User: The target is a lysozyme inhibitor LprI N-terminal domain-containing protein from Erwiniaceae.

Target sequence: MDPKIVKKEADTDMTQQSVKANLQQEMLDRCEKELDALKTVSPENYRSRMTAFSELMAAANQYATIRNEMDERTTSTVDALYQYRTSRICAGISWILLKALSENGEGHR

Starting nanobody: QLQLVESGGGLVQAGGSMRLSCAASRNISSLSMGWHRQAPGKQRELVAKILLRITSYADSVKGRFTISRDNTKNTVYLQMNSLKVEDTAVYYCAAFTLVGFETYWGQGTQVTVSS

A model of the two together, with the target as the first chain:
């Protein structure tokens, strides 16, 4: 089998999907790092946000087990809803971390 | 793509201990990582999973097995203590990501517990 066949799968449609997937993964990686920093700065907020993120992930995993049995219109909508919820949780983590850091020593600005 | 490679399996006597490792090809800190096992003639079952610092275990392994991870090495571990013959199975590492709602599987490692 020609090794070039594997590379051609990324030439057009897969390239767009790869870029989108990479951006989503980078957002998640940043989110996790900010959540971990929150552990030191605001343990109570860390605990609540860790729980929220874990519950989202558990629900998404459960959805994934039945996703193949649903029609494409429904999965497209539910996928987008999970992506929105993820972005909102991660944006909230960023905001809480920024607020906590500004209260610890940069409140004059 | 994510590649998962298990290691550490083999033969162990009942009552013994064994540690499995799962090396990932990229950062795993935001992934739900887990161990599953499949004994001959049985369905694959979840054994343990970890997300951030939250762990969960199947009832049959609670108190005996511990899942952990090292994000700097992109590696997940399963420490198995007080092993029983019924723990004999192929053990698979799995990773779940919100990106595409994908589950990635390793090739599996055999654990055999002899009496």
């Amino acid at each position: 089998m020609d090794p070039k066949i594997v590379k051609k799968e990324a030439d057009t449609d897969m390239t767009q999907q790869s870029v989108k997937a990479n951006l989503q993964q980078e957002m998640l990686d940043r989110c996790e790092k900010e959540l971990d920093a929150l552990k030191t700065v605001s343990p109570e907020n860390y605990r609540s946000r860790m729980t929220a993120f874990s519950e989202l992930m558990a629900a998404a995993n459960q959805y994934a087990t039945i996703r193949n049995e649903m029609d494409e219109r429904t999965t497209s909508t539910v996928d987008a809803l999970y992506q929105y919820r993820t972005s909102r949780i991660c944006a909230g983590i960023s905001w809480i971390l920024l607020k906590a850091l500004s209260e610890n020593g940069e409140g004059h600005r | 793509q994510l590649q998962l490679v298990e290691s550490g399996g083999g033969l162990v006597q009942a009552g013994g201990s064994m540690r499995l490792s799962c090396a990932a090809s990229r950062n795993i800190s935001s992934l739900s990582m887990g161990w599953h096992r499949q004994a001959p003639g049985k369905q694959r079952e979840l054994v343990a999973k970890i997300l951030l610092r939250i762990t969960s275990y199947a009832d049959s392994v609670k108190g005996r097995f511990t899942i952990s991870r090292d994000n700097t090495k992109n590696t997940v571990y399963l420490q198995m203590n007080s092993l029983k013959v019924e723990d004999t199975a192929v053990y698979y590492c799995a990773a779940f990501t919100l990106v595409g709602f994908e589950t990635y599987w390793g090739q599996g490692t055999q654990v055999t517990v002899s009496s």

All structures and outcomes here are computed predictions, not laboratory measurements.

In the first step, are the nanobody mutations Ser30 to Lys and Val99 to Ile, numbered sequentially along the chain, expected to weaken binding?

Expert: Yes, much weaker binding is expected. Ser30 in CDR1 hydrogen-bonds to the target's Gln25 and Asp29 and rests against its Leu28, while Val99 in CDR3 meets target Ala21 and Gln24. The variant has no reliable placement. Lysine may be too long for the serine's spot, but either mutation could be responsible.

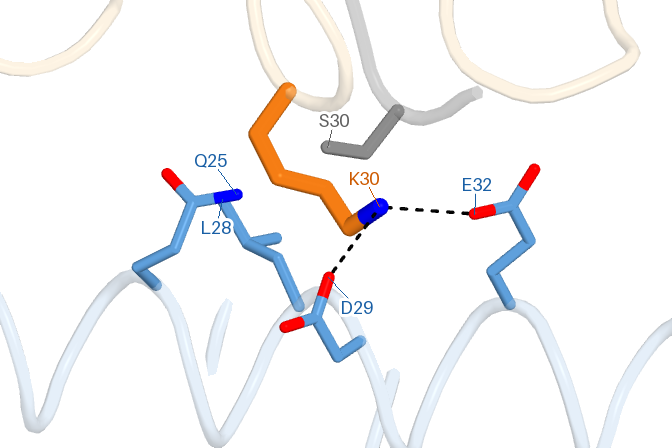
Ser30 to Lys, with the old side chain gray, the new one orange, and target Gln25, Leu28, Asp29 and Glu32 blue. Dashes in these pictures mark polar contacts in a single prediction; the description keeps to bonds found in a majority of the models.

User: Briefly: Arg26 to Gly and predicted binding?

Expert: It impairs predicted binding. Arg26 in CDR1 only grazes target Gln25, and glycine makes no lasting contact. Elsewhere, binder Ser29 loses target Glu32 and binder Leu52 loses target Met50, so glycine's flexibility may unsettle the loops.

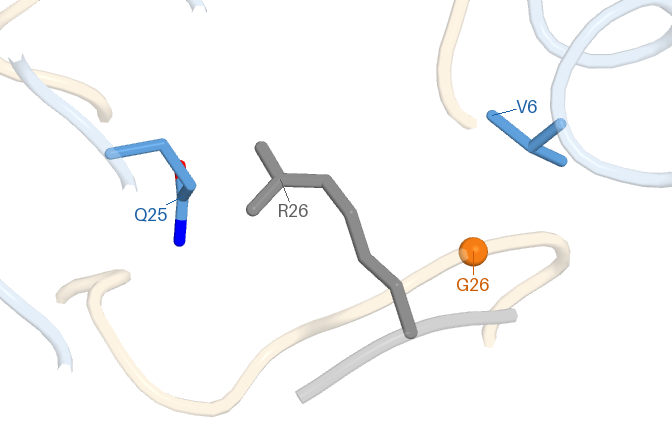
Arg26 to Gly, with target Val6 and Gln25.

User: Compared with the working design, does Asn27 to Tyr with Phe101 to His improve modelled binding?

Expert: No, predicted binding declines sharply. Asn27 in CDR1 merely brushes target Asp29, whereas Phe101 in CDR3 nestles among target Ala60, Tyr63, Arg67, Asp79 and Tyr82. No dependable complex emerges. The smaller, more polar histidine is a plausible cause, though it is not tested alone.

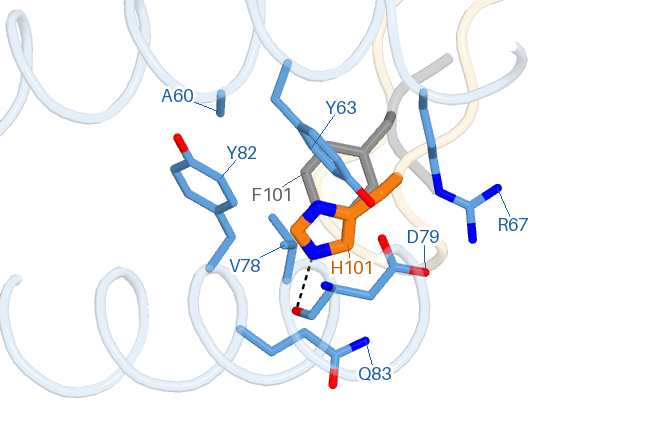
Phe101 to His among target Ala60, Tyr63, Arg67, Asp79 and Tyr82.

User: How does Phe101 to Val stack up against the working design?

Expert: Far behind it in predicted binding, with no trustworthy pose. A short, branched valine probably cannot span the space that the phenyl ring fills between target Ala60, Tyr63 and Tyr82.

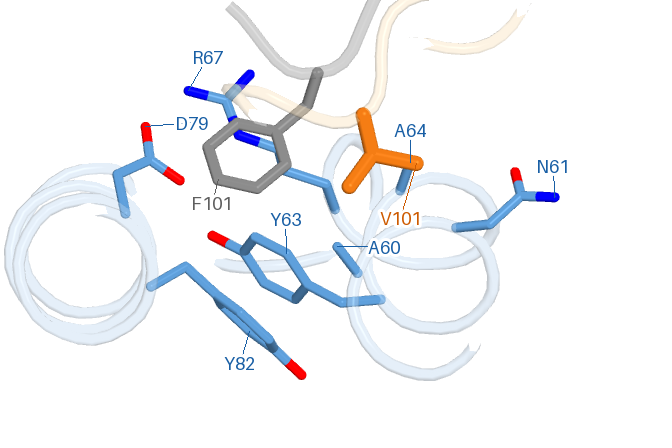
Phe101 to Val, overlaid on the earlier pose, with target Ala60, Tyr63, Arg67 and Tyr82.

User: Does Leu52 to Val lose or gain computed affinity?

Expert: It loses a great deal of predicted affinity. Leu52 in CDR2 lies against target Glu32, Leu35, Met50 and Phe53, a mostly nonpolar patch, and the variant cannot be placed with certainty. Valine is also hydrophobic but a carbon shorter, which suggests that reach matters.

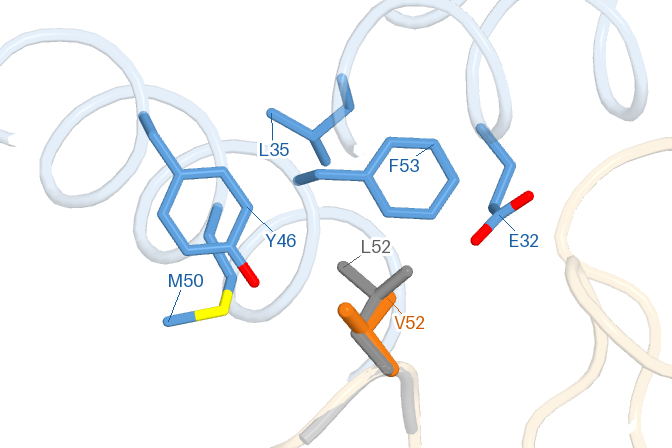
Leu52 to Val, overlaid on the earlier pose, with target Glu32, Leu35, Met50 and Phe53.

User: Is Thr97 to His with Phe101 to Ser bad news for predicted binding?

Expert: Yes, modelled binding suffers badly, and no clear pose remains. Thr97 in CDR3 only skims target Gln25, while serine removes the ring that meets target Tyr63 and Tyr82. That fits the result for valine at 101, although the bulkier His97 may contribute.

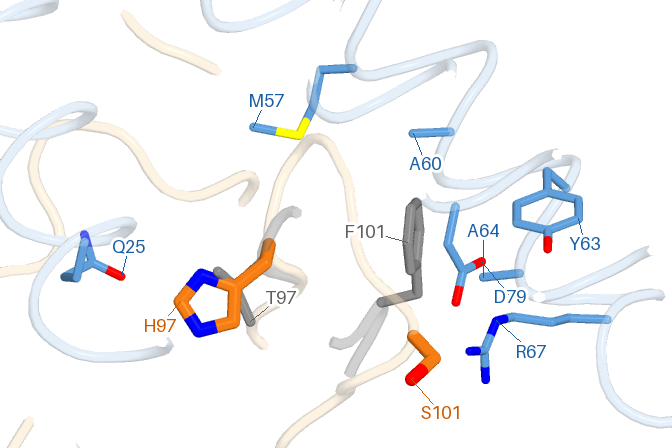
Thr97 to His and Phe101 to Ser, overlaid on the earlier pose, with target Gln25, Ala60, Tyr63 and Arg67.

User: Is the Ser30 to Asp variant predicted to bind less well than the working design?

Expert: Yes, its predicted binding is far weaker. Serine's hydroxyl bonds to target Gln25 and Asp29, but the aspartate variant finds no convincing fit. Its negative charge would sit near target Asp29 and Glu32, making repulsion a likely reason.

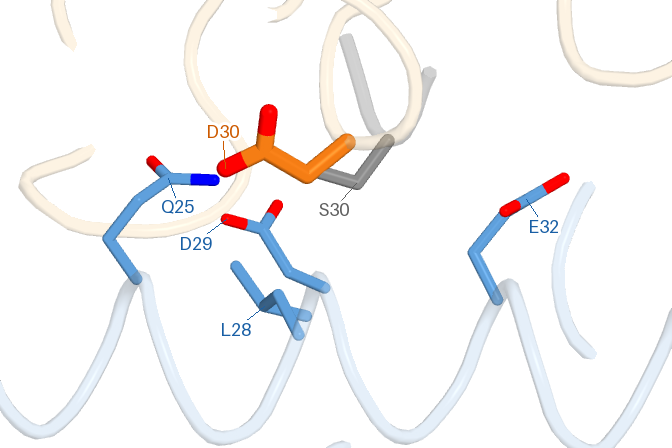
Ser30 to Asp, overlaid on the earlier pose, with target Gln25, Leu28, Asp29 and Glu32.

User: In short: Ser29 to Val plus Phe96 to Ile?

Expert: The pair severely impairs predicted binding. Ser29 in CDR1 touches target Glu32, and Phe96 in CDR3 covers a helical stretch at target Met57, Ala60, Asn61 and Ala64. The variant's placement is uncertain. Losing either the small polar residue or the flat ring could explain it.

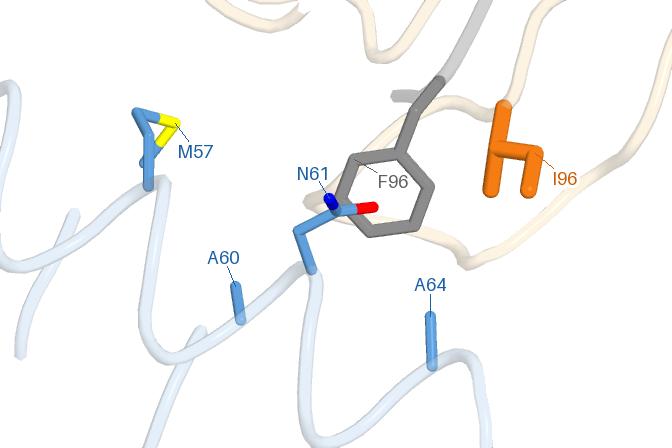
Phe96 to Ile beside target Met57, Ala60, Asn61 and Ala64.

User: Does Ser32 to Gly with Arg53 to Gly improve on the working design?

Expert: No, computed binding falls steeply, so the working design is still the starting one. Ser32 in CDR1 lightly touches target Met57, and Arg53 in CDR2 sits near target Lys39, another positive charge. Removing that repulsion should help, yet no reliable pose results. Two new glycines may leave the loops too loose.

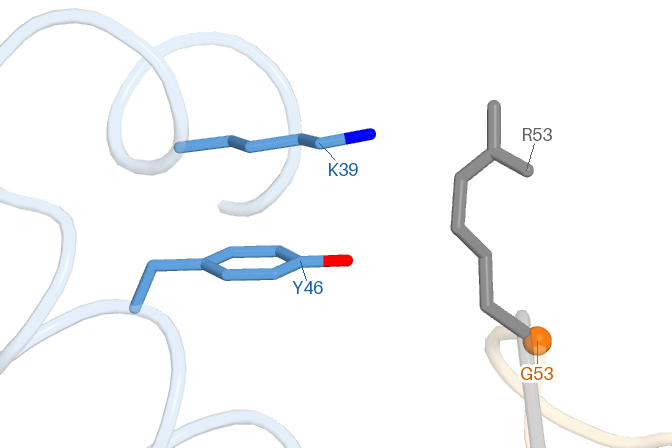
Arg53 to Gly, overlaid on the earlier pose, with target Lys39 and Tyr46.

User: Where does Ser30 to Thr with Arg53 to Gly stand against the working design?

Expert: Ahead of it in predicted binding, and both mutations carry forward. Thr30 keeps the hydrogen bond to target Gln25 and the contact with Leu28, gives up the bond to Asp29, and now leans on Glu32. Gly53 makes no steady contact but removes the charge near target Lys39. Binder Val99 gains target Gln25, while binder Leu52 and Leu98 lose target Glu32 and Thr86, respectively. Threonine's extra methyl, the charge relief or both could account for the gain.

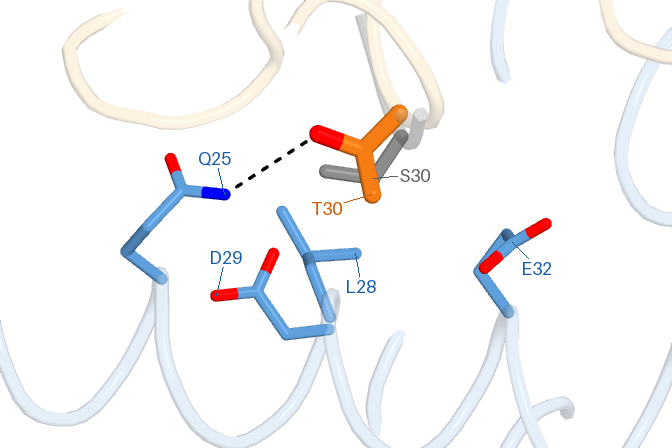
Ser30 to Thr beside target Gln25, Leu28, Asp29 and Glu32.

User: Is modelled affinity lost or gained with Leu98 to Ile?

Expert: Predicted affinity is gained, and Ile98 joins the working design. Leucine at this CDR3 position contacts target Leu28 and Met57. Isoleucine keeps both and adds target Leu56 and Ala60. The two side chains are the same size, so branching nearer the backbone seems to match this hydrophobic surface better.

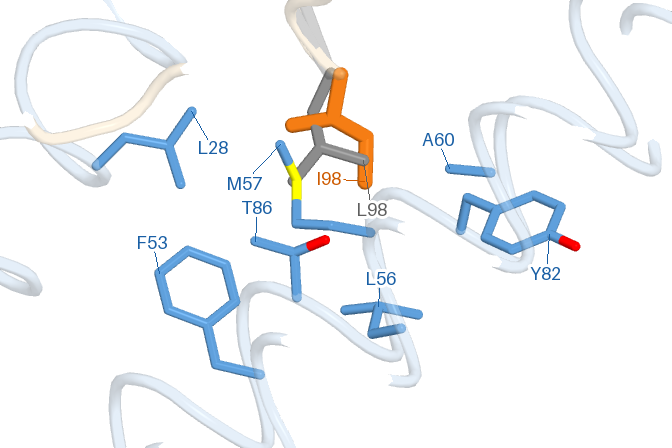
Leu98 to Ile among target Leu28, Leu56, Met57 and Ala60.

User: Frankly, is Thr30 to Ser with Phe101 to Met bad news?

Expert: Yes, predicted binding suffers greatly. Ser30 loses the hydrogen bond to target Gln25 and retains only glancing contacts, and binder Leu52 loses target Leu35. Met101 reaches the same target residues as phenylalanine, so its contacts reveal no penalty. A flexible chain may fill the site less well than a ring, but this step cannot separate the mutations.

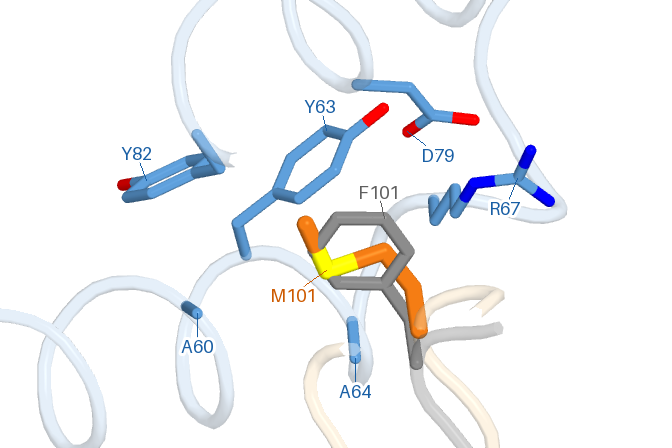
Phe101 to Met among target Ala60, Tyr63, Arg67, Asp79 and Tyr82.

User: Is the Phe96 to Tyr variant expected to bind less well than the working design?

Expert: Yes, much weaker binding is predicted, with no dependable pose. Tyrosine adds only a hydroxyl to the ring lying across target Met57, Ala60, Asn61 and Ala64. That spot may lack room for it, or a partner to hydrogen-bond with it.

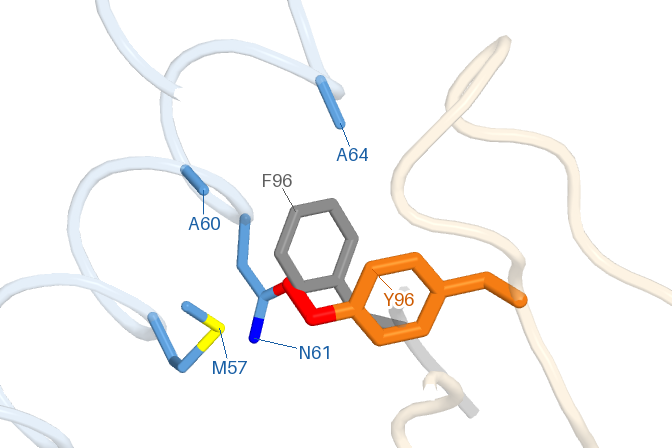
Phe96 to Tyr beside target Met57, Ala60, Asn61 and Ala64.

User: Briefly: Leu31 to Tyr plus Phe96 to Leu?

Expert: They strongly impair modelled binding. Tyr31 in CDR1 reaches target Gln25, where leucine has no stable contact, but Leu96 loses target Met57 and Ala60 and only grazes Asn61 and Ala64. The nanobody shifts: its Arg26 forms a salt bridge with target Asp29, and its Thr30 and Ser32 hydrogen-bond to target Asp29 and Asn61. Meanwhile its Ser29, Leu51 and Leu52 lose target Glu32, Ser54 and Leu35, respectively. The new polar links apparently do not repay the lost packing.

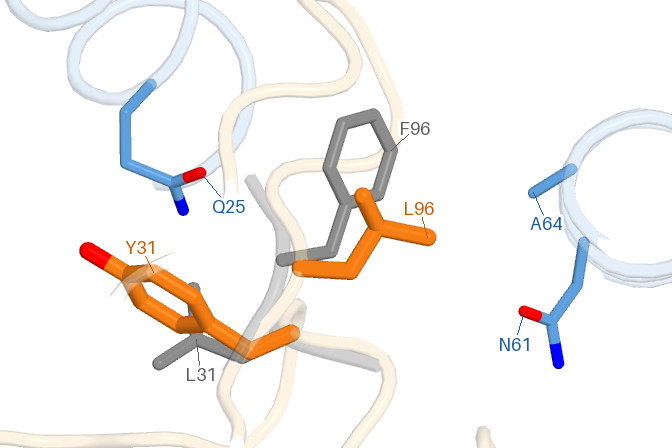
Leu31 to Tyr and Phe96 to Leu, with the old binder overlaid on the new pose, near target Gln25, Asn61 and Ala64.

User: Does Thr97 to Ser improve computed binding over the working design?

Expert: No, predicted binding is on a par, and Thr97 stays. Either residue just brushes target Gln25, so the methyl group seems to matter little here.

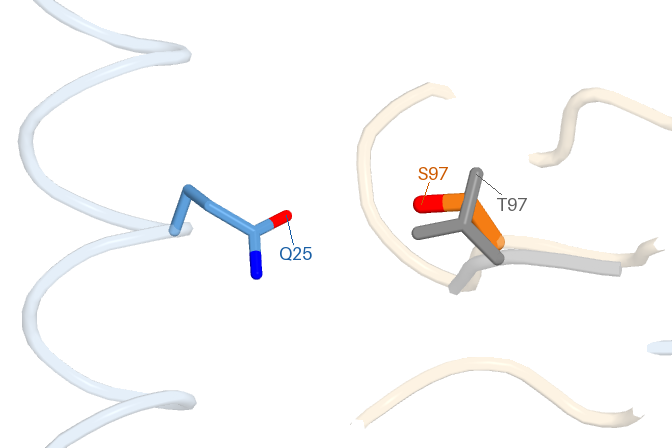
Thr97 to Ser beside target Gln25.

User: How does Ile98 to Leu with Gly100 to Asn stack up?

Expert: Far behind the working design in predicted binding. Leu98 gives up target Leu56 and Ala60 for Thr86, undoing a favorable mutation. Gly100 in CDR3 skims target Arg67, and asparagine adds only a faint touch on Ala21. It might also strain a turn that suits glycine, but its share is unknown.

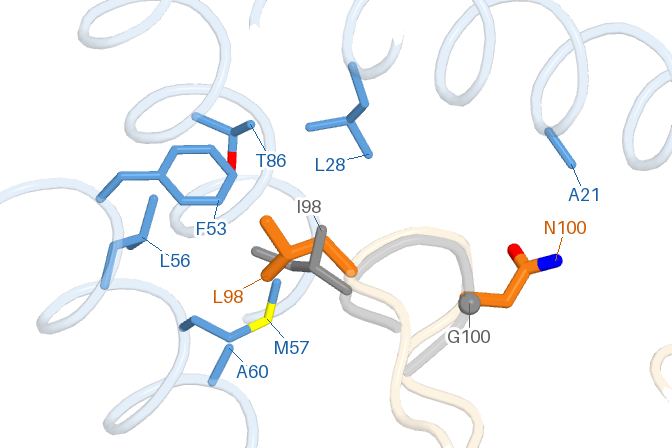
Ile98 to Leu and Gly100 to Asn, with target Ala21, Leu28, Leu56, Met57, Ala60 and Thr86.

User: Does Phe96 to Leu alone lose or gain modelled affinity?

Expert: It loses predicted affinity heavily. Of the ring's target partners, leucine keeps only Ala64. The pose shifts again, with binder Thr30 bonding to target Asp29, and binder Ser32 and Leu51 meeting target Asn61. Binder Ser29, Leu51 and Leu52 shed the same contacts as in the step with Tyr31. Leu96 is thus enough to cause a large drop, suggesting that the ring holds the whole interface in register.

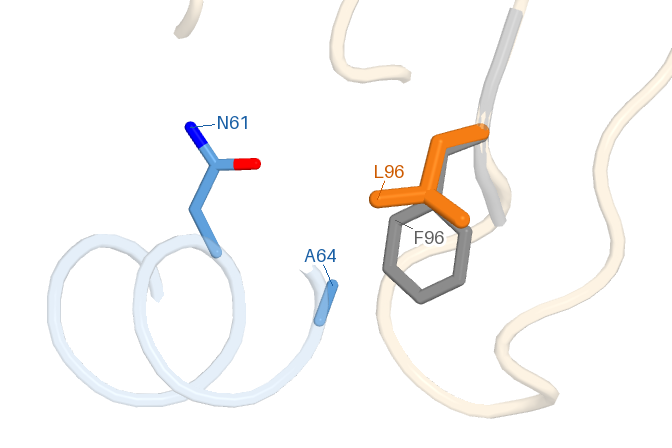
Phe96 to Leu, with the old binder overlaid on the new pose, near target Asn61 and Ala64.

User: Is Thr30 to Ser with Thr97 to Ser bad news for computed binding?

Expert: Yes, predicted binding suffers. Ser30 keeps the bond to target Gln25 and the contact with Leu28 but loses Glu32, while Ser97 still grazes target Gln25. Since Ser97 alone is about neutral, the loss probably traces to the missing methyl at position 30.

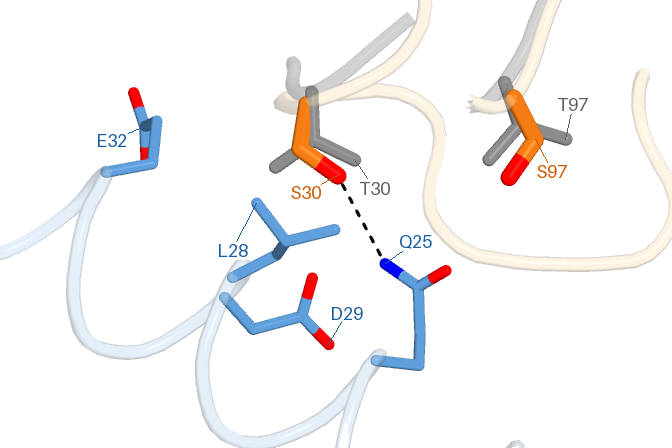
Thr30 to Ser and Thr97 to Ser, with target Gln25, Leu28, Asp29 and Glu32.

User: Which design comes out best overall?

Expert: The one carrying Ser30 to Thr, Arg53 to Gly and Leu98 to Ile. It is predicted to bind far better than the start, with a confidently modelled interface.

Final sequence: QLQLVESGGGLVQAGGSMRLSCAASRNISTLSMGWHRQAPGKQRELVAKILLGITSYADSVKGRFTISRDNTKNTVYLQMNSLKVEDTAVYYCAAFTIVGFETYWGQGTQVTVSS

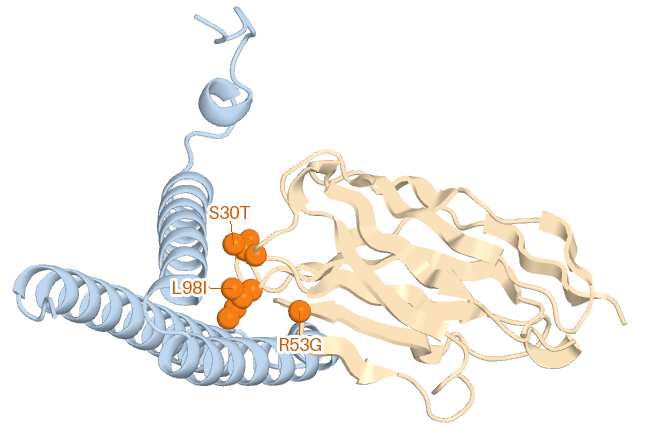
The final complex, with the target pale blue, the nanobody pale orange and its mutated positions as orange spheres.

User: What does this target want from a binder?

Expert: The predictions favor closely fitted hydrophobic side chains against its helices. In CDR3, that means Phe96 over target Met57 to Ala64, Ile98 against target Leu28, Leu56, Met57 and Ala60, and Phe101 beside target Tyr63 and Tyr82. In CDR2, Leu52 supplies the reach to target Leu35, Met50 and Phe53. In CDR1, position 30 suits a small hydroxyl-bearing residue that bonds to target Gln25, preferably threonine.

The predictions disfavor replacing either phenylalanine, even with tyrosine at 96, as well as shortening Leu52, putting a negative charge at 30 or placing glycine at 26. Removing the positive charge near target Lys39 may help, though it is never tested alone. New hydrogen bonds appear to be a poor trade for the hydrophobic fit.